# Nanobody Recognition of an L7Ae-Family Protein: Side Chains at a Mixed Surface

## The chemical problem

The target was a ribosomal protein of the L7Ae/L30e/S12e/Gadd45 family from *Aminomonas paucivorans*. The binder was a nanobody, a single domain that reads its target with three loops (CDR1 to CDR3) and, here, part of its framework.

Target sequence: MEGGPKREERILGCLGILRRMGALVPGQDRVERALRSSGKWLVLFAEDTNGAVLRRLGALAARQGATIRPLKGIDRRLLGERLGLRPVQVLALPADEPLAERLSGWCDEGSDVHEQNQGV

Starting nanobody: QVQLQESGGGLVQAGGSLRLSCAASGSTSGIRNMGWYRQAPGKEREFVAAIIRGGDTIYADSVKGRFTISRDNAKNTVYLQMNSLKPEDTAVYYCAVLKRVGGVRLYWGQGTQVTVSS

Predicted starting complex, target first:
């Protein structure tokens, strides 16, 4: 049995806290601007992120040295609903935020070799 | 550039109280939240509490009911009242602000040591 909804709920709860703190940058245009600015970023993609968006922002994030994590099990509708936003397929936050490291760890749980292994 | 100065750390016996202060100065426009994080020896830095624009507060579960964050807007100062302290609260406590500067950036204080003896 996989880790189930506890992993996704931990991620969503943490994102809710980060949203209330003002630490999330939601949406492809704002994430792109953040990535072009100074600083180190964690970039999160909803499970159903459009392929062209994933390729373009993933490539930019990689060039800028950002950490990239897919939100397996969390689509843009669920993400928007839980964050009080319209459906959103991409988020960014400062990588030095201590909650970012916990998010990355939870995103890595349950991953295996059969997932899409693209560096976007 | 925003600058942060913590004070109020020290040694206290379990069950005791301390009040931490953090004064923000310099370029303070665009602050979205002010808060406290802590780092115990050998552990990663963790969130403790934050006060956001509008006055709402957020607490880590481990400190709810024991710690209170507050803000004096006239002094650009945030306080952390720590009651019912436990040895597990021993850590370096860091003040942090989240500020909008092009993007969103964290700025950190130097830290103040809190030691709770049993």
């Amino acid at each position: 049995m996989e880790g189930g909804p506890k992993r996704e709920e931990r991620i969503l709860g943490c994102l809710g806290i980060l949203r209330r703190m003002g630490a999330l940058v939601p949406g492809q245009d704002r994430v792109e601007r953040a990535l072009r600015s100074s600083g180190k970023w964690l970039v999160l993609f909803a499970e159903d992120t459009n392929g062209a968006v994933l390729r373009r922002l993933g490539a930019l994030a990689a060039r800028q040295g950002a950490t990239i994590r897919p939100l397996k099990g969390i689509d843009r509708r669920l993400l928007g609903e839980r964050l009080g936003l319209r459906p959103v397929q991409v988020l960014a936050l400062p990588a030095d935020e201590p909650l970012a490291e916990r998010l990355s760890g939870w995103c890595d749980e349950g991953s295996d070799v059969h997932e899409q292994n693209q560096g976007v | 550039q925003v600058q942060l100065q913590e004070s109020g750390g020290g040694l206290v016996q379990a069950g005791g109280s301390l009040r931490l202060s953090c004064a923000a100065s310099g370029s303070t426009s665009g602050i979205r939240n002010m808060g406290w994080y802590r780092q115990a020896p050998g552990k990663e830095r963790e969130f403790v509490a934050a006060i956001i624009r509008g006055g709402d507060t957020i607490y880590a579960d481990s400190v709810k009911g024991r710690f209170t964050i507050s803000r004096d807007n006239a002094k650009n100062t945030v306080y952390l009242q720590m009651n019912s302290l436990k040895p597990e609260d021993t850590a370096v406590y860091y003040c942090a602000v989240l500020k909008r500067v092009g993007g969103v950036r964290l700025y950190w204080g130097q830290g103040t040591q809190v030691t709770v003896s049993s």

The target site set two kinds of chemistry side by side. Met21, Gly22, Ala23, Trp41, Pro94 and Pro98 offered nonpolar surface, while Arg20, Asp96, Glu97 and Glu101 brought charge and Ser37 and Ser38 brought polarity. A binder had to cover the first group without leaving the second poorly matched.

In the starting design, CDR3 residues Leu98 and Val104 lay against the target's Ala23, and CDR1 residue Asn33 hydrogen-bonded through its side chain to the backbone of Met21. Framework residue Tyr37 hydrogen-bonded to Glu97.

Structures and binding changes alike are a computer model's predictions; nothing here was observed in an experiment. Each mutant is compared with the working design, the best found up to that point. Before reading on from a heading, try to guess the result.

## N33R with L106M

In the N33R and L106M mutant, recognition of the target was predicted to be much poorer, so the working design stayed as it was. In CDR1, Arg33 kept the hydrogen bond to Met21's backbone and added a salt bridge with the target's Glu97. In CDR3, Met106 still met Asp96 but lost Leu106's contact with Glu97. Elsewhere, Tyr37 no longer packed against Glu97, and Thr57 lost its backbone hydrogen bond to Arg20. Perhaps the new charge pairing did not repay those losses, though the two edits cannot be separated.

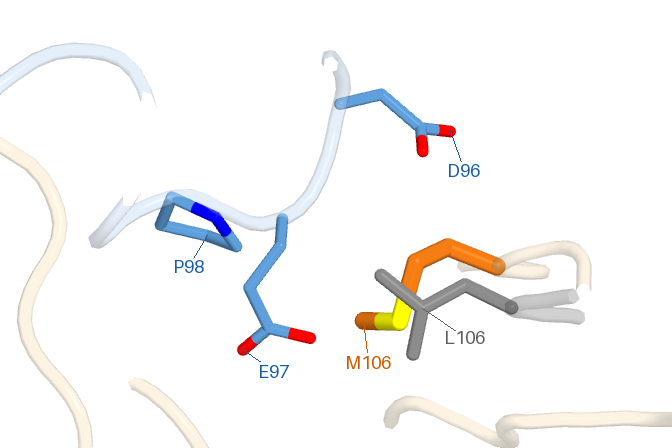
Close-up of L106M with the target's Asp96, Glu97 and Pro98; the old side chain is gray, the new one orange and the target's residues blue. Each close-up shows one of several predicted models, with close polar atoms joined by dashes; only those that persist from model to model count as bonds in the text.

## L98V

For the L98V mutant, binding to the target probably deteriorated, and by a large margin; the edit was not kept. Leu98, in CDR3, had rested on the target's Gly22 and Ala23. Val98 made only slight contact with Met21, and binder residues Leu106 and Trp108 lost contacts with Asp96. A likely reason is that the shorter valine covered too little of the nonpolar surface.

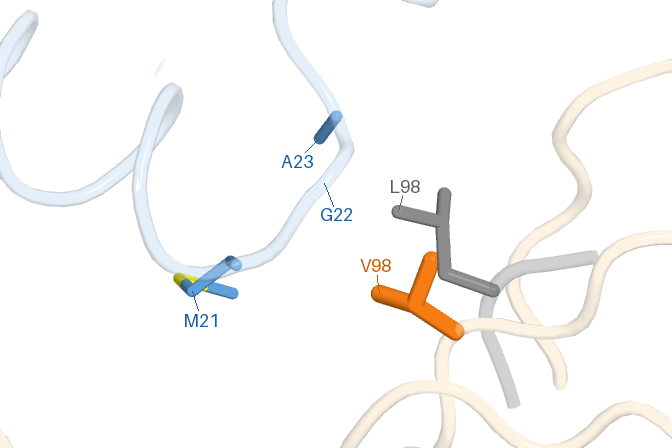
Close-up of L98V with the target's Met21, Gly22 and Ala23.

## R32I

With R32I introduced, the predicted affinity of the binder for the target rose, and this mutant became the working design. Position 32 is in CDR1. Arginine had only grazed the target's Met21 and Gly22, and isoleucine did much the same, so the contacts explain little. One inference is that a nonpolar side chain suited these uncharged neighbors better than a charged one.

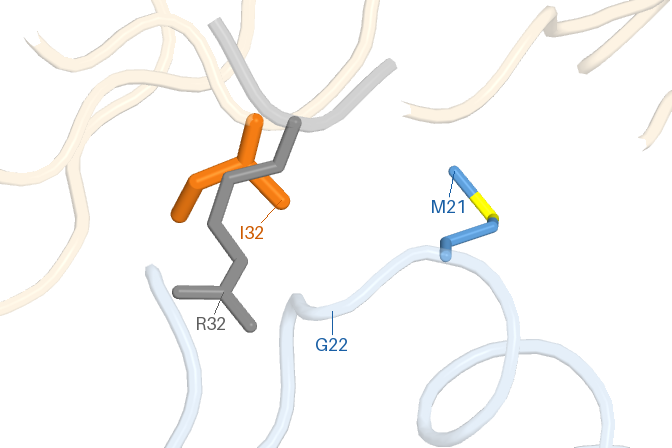
Close-up of R32I with the target's Met21 and Gly22.

## L98W with V104I

Where L98W and V104I were made, this binder's affinity slipped badly in the prediction, and the working design stood. Both positions are in CDR3: Leu98 had covered Gly22 and Ala23, and Val104 had packed against Ala23, Trp41 and Pro94. The model found no placement of the mutant it could trust, so there were no new contacts to read. The much larger tryptophan may have been hard to fit, but V104I was present too.

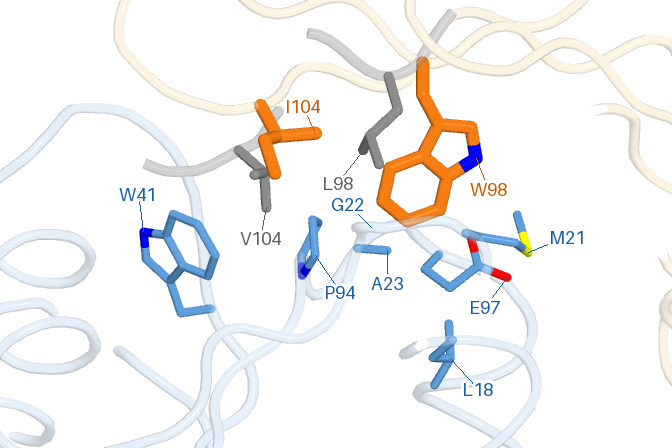
Close-up of L98W and V104I with the target's Leu18, Met21, Gly22, Ala23, Trp41, Pro94 and Glu97.

## T57N

The T57N edit was predicted to compromise affinity for the target, and it was dropped. Thr57, in CDR2, had hydrogen-bonded to the target's Arg20 through its own backbone. Asn57 came near Arg20 but lost that bond. Since the backbone made the contact, the new side chain probably acted indirectly, by disturbing the loop's position.

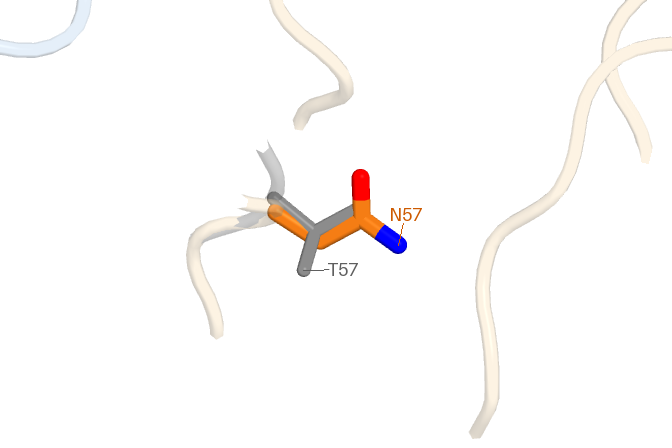
Close-up of T57N, with no target residue close enough to be drawn.

## I52P with G102D

In the I52P and G102D mutant, recognition of the target was predicted to be better, and both edits were carried forward. In CDR2, Pro52 only brushed Arg20 and Met21, where Ile52 had packed on Met21. In CDR3, Gly102 had no steady contact, whereas Asp102 reached the target's Ser37. Ile32 now packed on Gly22, while Asn33 exchanged its hydrogen bond for packing on Met21. A polar aspartate plausibly suited the serine, but neither edit can claim the gain alone.

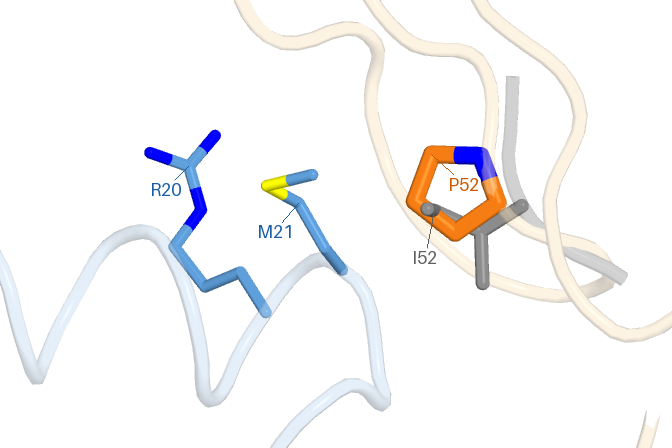
Close-up of I52P with the target's Arg20 and Met21.

## R105K

For the R105K mutant, binding to the target probably persisted about unchanged, and the working design kept its arginine. Arg105, in CDR3, had hydrogen-bonded to the target's Ser38; Lys105 made no steady contact, and Asp102 lost its packing on Ser37. These contacts at the serine edge therefore seemed to count for little in this prediction.

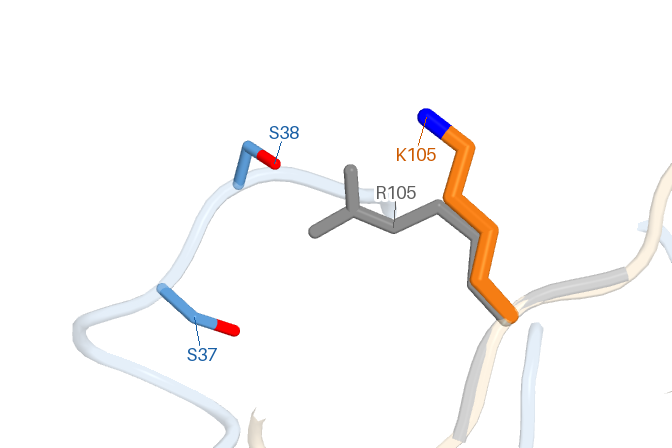
Close-up of R105K with the target's Ser37 and Ser38.

## P52T

With P52T introduced, the predicted affinity of the binder for the target fell, so Pro52 remained. Thr52, in CDR2, kept a faint contact with Arg20 but none with Met21. Asn33 regained its hydrogen bond to Met21's backbone, yet the packing of Ile32 on Gly22 and of Asn33 on Met21 disappeared. The more polar threonine may have been a poorer neighbor for nonpolar Met21.

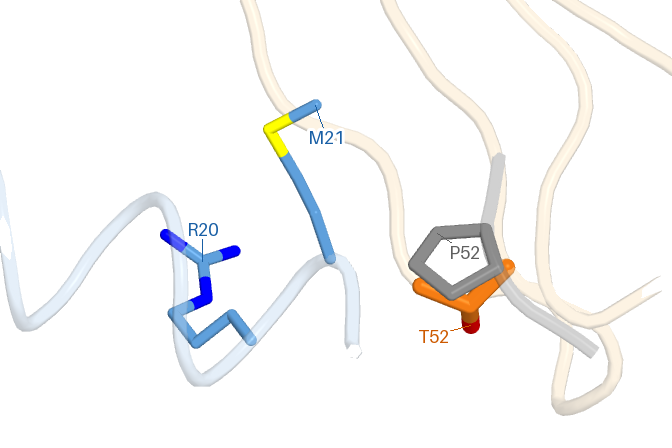
Close-up of P52T with the target's Arg20 and Met21.

## D102E with L106P

Where D102E and L106P were made, this binder's affinity was predicted to slip, and neither edit was kept. Both lie in CDR3. Glu102 still touched Ser37, and Pro106 met Pro94 and Asp96 where Leu106 had met Asp96 and Glu97. Phe47 gained Ile17, but Tyr37 lost its packing on Glu97, and Val104 lost Ala23. With contacts both won and lost, the map does not clearly explain the result.

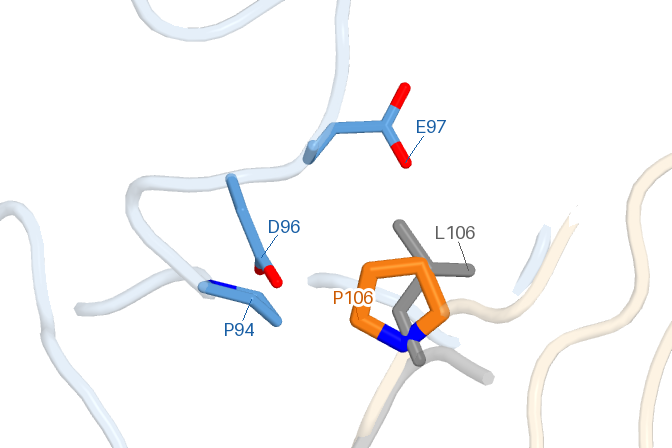
Close-up of L106P with the target's Pro94, Asp96 and Glu97.

## N33F with G103W

The N33F and G103W edits together were predicted to compromise affinity for the target severely, and the working design was unchanged. Asn33, in CDR1, had packed on Met21, while Gly103, in CDR3, had no steady contact. The model could not settle on a pose for the mutant. Two bulky aromatic side chains, arriving together, may simply have been too large to accommodate.

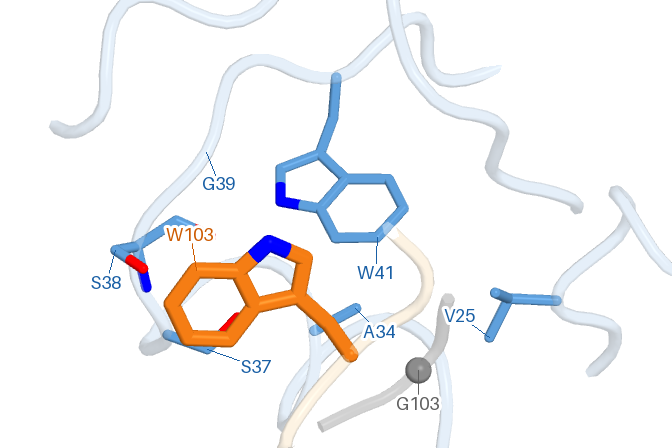
Close-up of G103W, laid onto the earlier design's pose, with the target's Val25, Ala34, Ser37, Ser38, Gly39 and Trp41.

## A50I with V104L

In the A50I and V104L mutant, recognition of the target was predicted to be better, and it became the working design. In CDR2, Ala50 had only skimmed Met21; Ile50 packed on it. In CDR3, Leu104 kept valine's partners, Ala23, Trp41 and Pro94. Asn33 recovered its hydrogen bond to Met21's backbone and Phe47 reached Ile17, though Arg105 lost its bond to Ser38. Larger nonpolar side chains probably suited this nonpolar surface, with the credit shared.

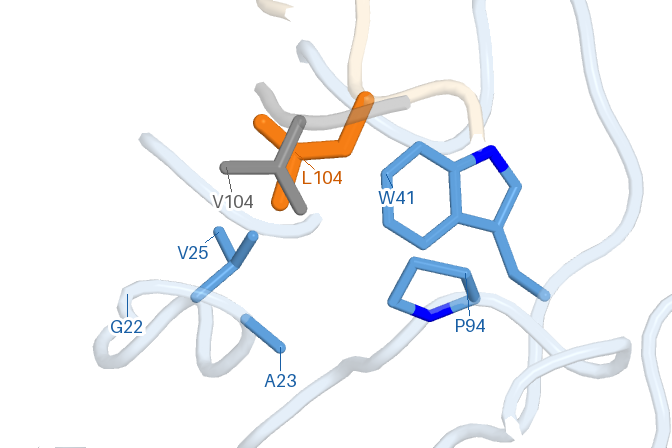
Close-up of V104L with the target's Gly22, Ala23, Val25, Trp41 and Pro94.

## L98V, in the new background

For the L98V mutant, binding to the target probably deteriorated, again by a large margin, and Leu98 stayed. In this working design it packed on Ala23. The mutant gave no reliable pose, so its contacts cannot be compared, but the loss fits the earlier inference that valine is too short here.

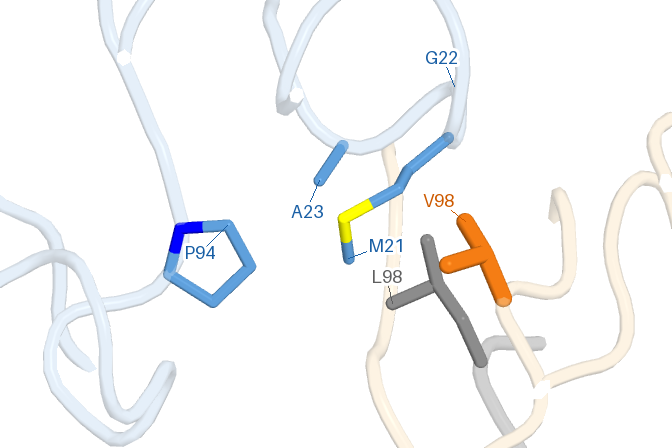
Close-up of L98V with the target's Met21, Gly22, Ala23 and Pro94.

## L104P

With L104P introduced, the predicted affinity of the binder for the target held roughly steady, and the working design kept Leu104. Pro104 retained the contacts with Ala23, Trp41 and Pro94 and added Val25. Nearby, Leu98 regained Gly22 and Arg105 regained Ser38. Both side chains are nonpolar, which may be why either was tolerated; the extra contacts brought no clear gain.

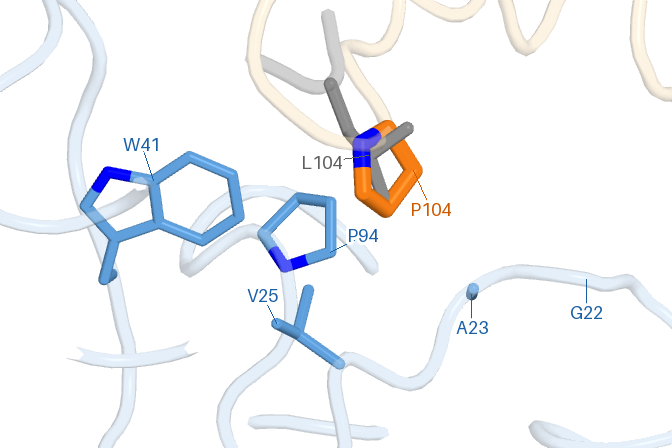
Close-up of L104P with the target's Gly22, Ala23, Val25, Trp41 and Pro94.

## R105K, in the new background

Where R105K was made, this binder's affinity was roughly preserved in the prediction, and the edit was not adopted. Arg105 no longer had a steady target contact, and Lys105 found none. The binder's Arg100 now sat near the target's Arg30, a pairing of like charges. With position 105 idle and its positive charge retained, little change is unsurprising.

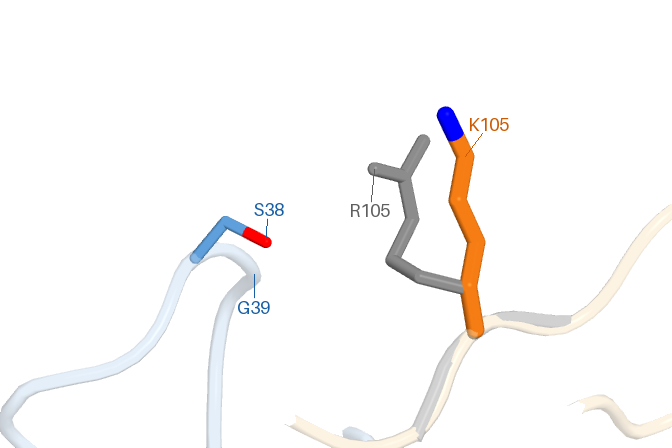
Close-up of R105K with the target's Ser38 and Gly39.

## N33V with D102S

The N33V and D102S edits together were predicted to compromise affinity for the target severely, and both were rejected. Asn33 had hydrogen-bonded to Met21's backbone, and Asp102 had packed on Ser37 and Ser38 while hydrogen-bonding to Ser38. No dependable pose emerged. Valine's side chain cannot hydrogen-bond, which may have contributed, but the share of each edit is unknown.

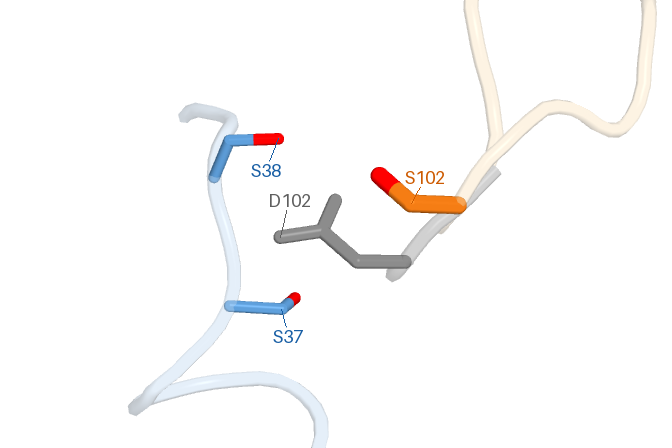
Close-up of D102S with the target's Ser37 and Ser38.

## I58Y with D102N

In the I58Y and D102N mutant, recognition of the target was predicted to be much poorer, and the working design stood. Ile58, in CDR2, had packed on Arg20 and Met21; Asp102 had held Ser37 and Ser38. Again the model offered no trustworthy pose. Tyrosine may have been too bulky beside Met21, but the loss of aspartate's charge came with it.

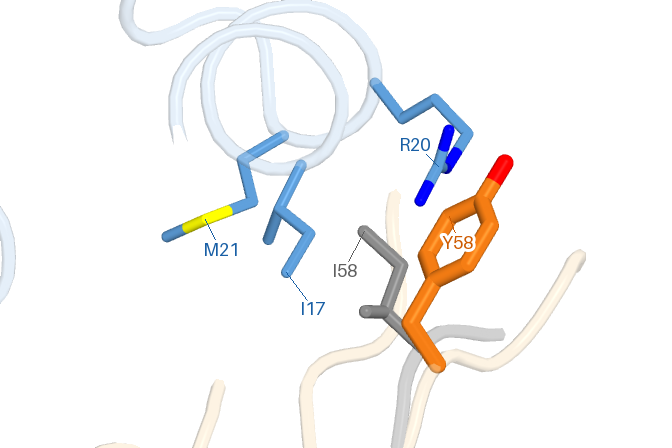
Close-up of I58Y with the target's Ile17, Arg20 and Met21.

## The final design

The best design overall was the A50I and V104L mutant, which also carried R32I, I52P and G102D. It was predicted to bind far better than the starting nanobody, with a confidently modelled interface.

Final nanobody: QVQLQESGGGLVQAGGSLRLSCAASGSTSGIINMGWYRQAPGKEREFVAIIPRGGDTIYADSVKGRFTISRDNAKNTVYLQMNSLKPEDTAVYYCAVLKRVDGLRLYWGQGTQVTVSS

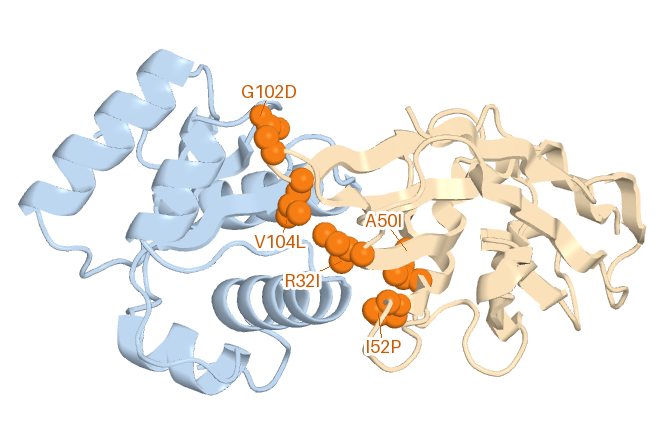
The whole final complex, with the target pale blue, the binder pale orange and the side chains that differ from the start shown as orange spheres.

## What this target wants from a binder

The predictions favored a nonpolar core around the target's Met21 and Ala23. Leucine at position 98 had the clearest support: valine alone was much worse in two backgrounds. Position 104 also called for a nonpolar side chain, with leucine and proline about equal. Isoleucine at 32 was better than arginine, and proline at 52 was better than threonine. Isoleucine at 50 looked useful, but it was tested only alongside V104L.

Around that core, the predictions favored keeping Thr57, whose backbone bonded to Arg20 and which asparagine could not replace. Asn33 is best left alone: arginine, phenylalanine and valine all accompanied large losses, though never as single edits. The same caution covers Ile58, Leu106 and Asp102, the last facing Ser37 and Ser38. Position 105 accepted either arginine or lysine.

The framework residues Tyr37, Arg45, Phe47 and Trp108 also touched the target, at Glu97, Pro98 and Met21 among others, but were never edited, so their importance is only suggested. Glu44 sat near the target's Glu101, a like-charge pairing that also went untested. What to avoid, on this evidence, is shortening Leu98 or disturbing Thr57, and, more tentatively, placing bulky aromatics in the loops that face Met21 and its neighbors.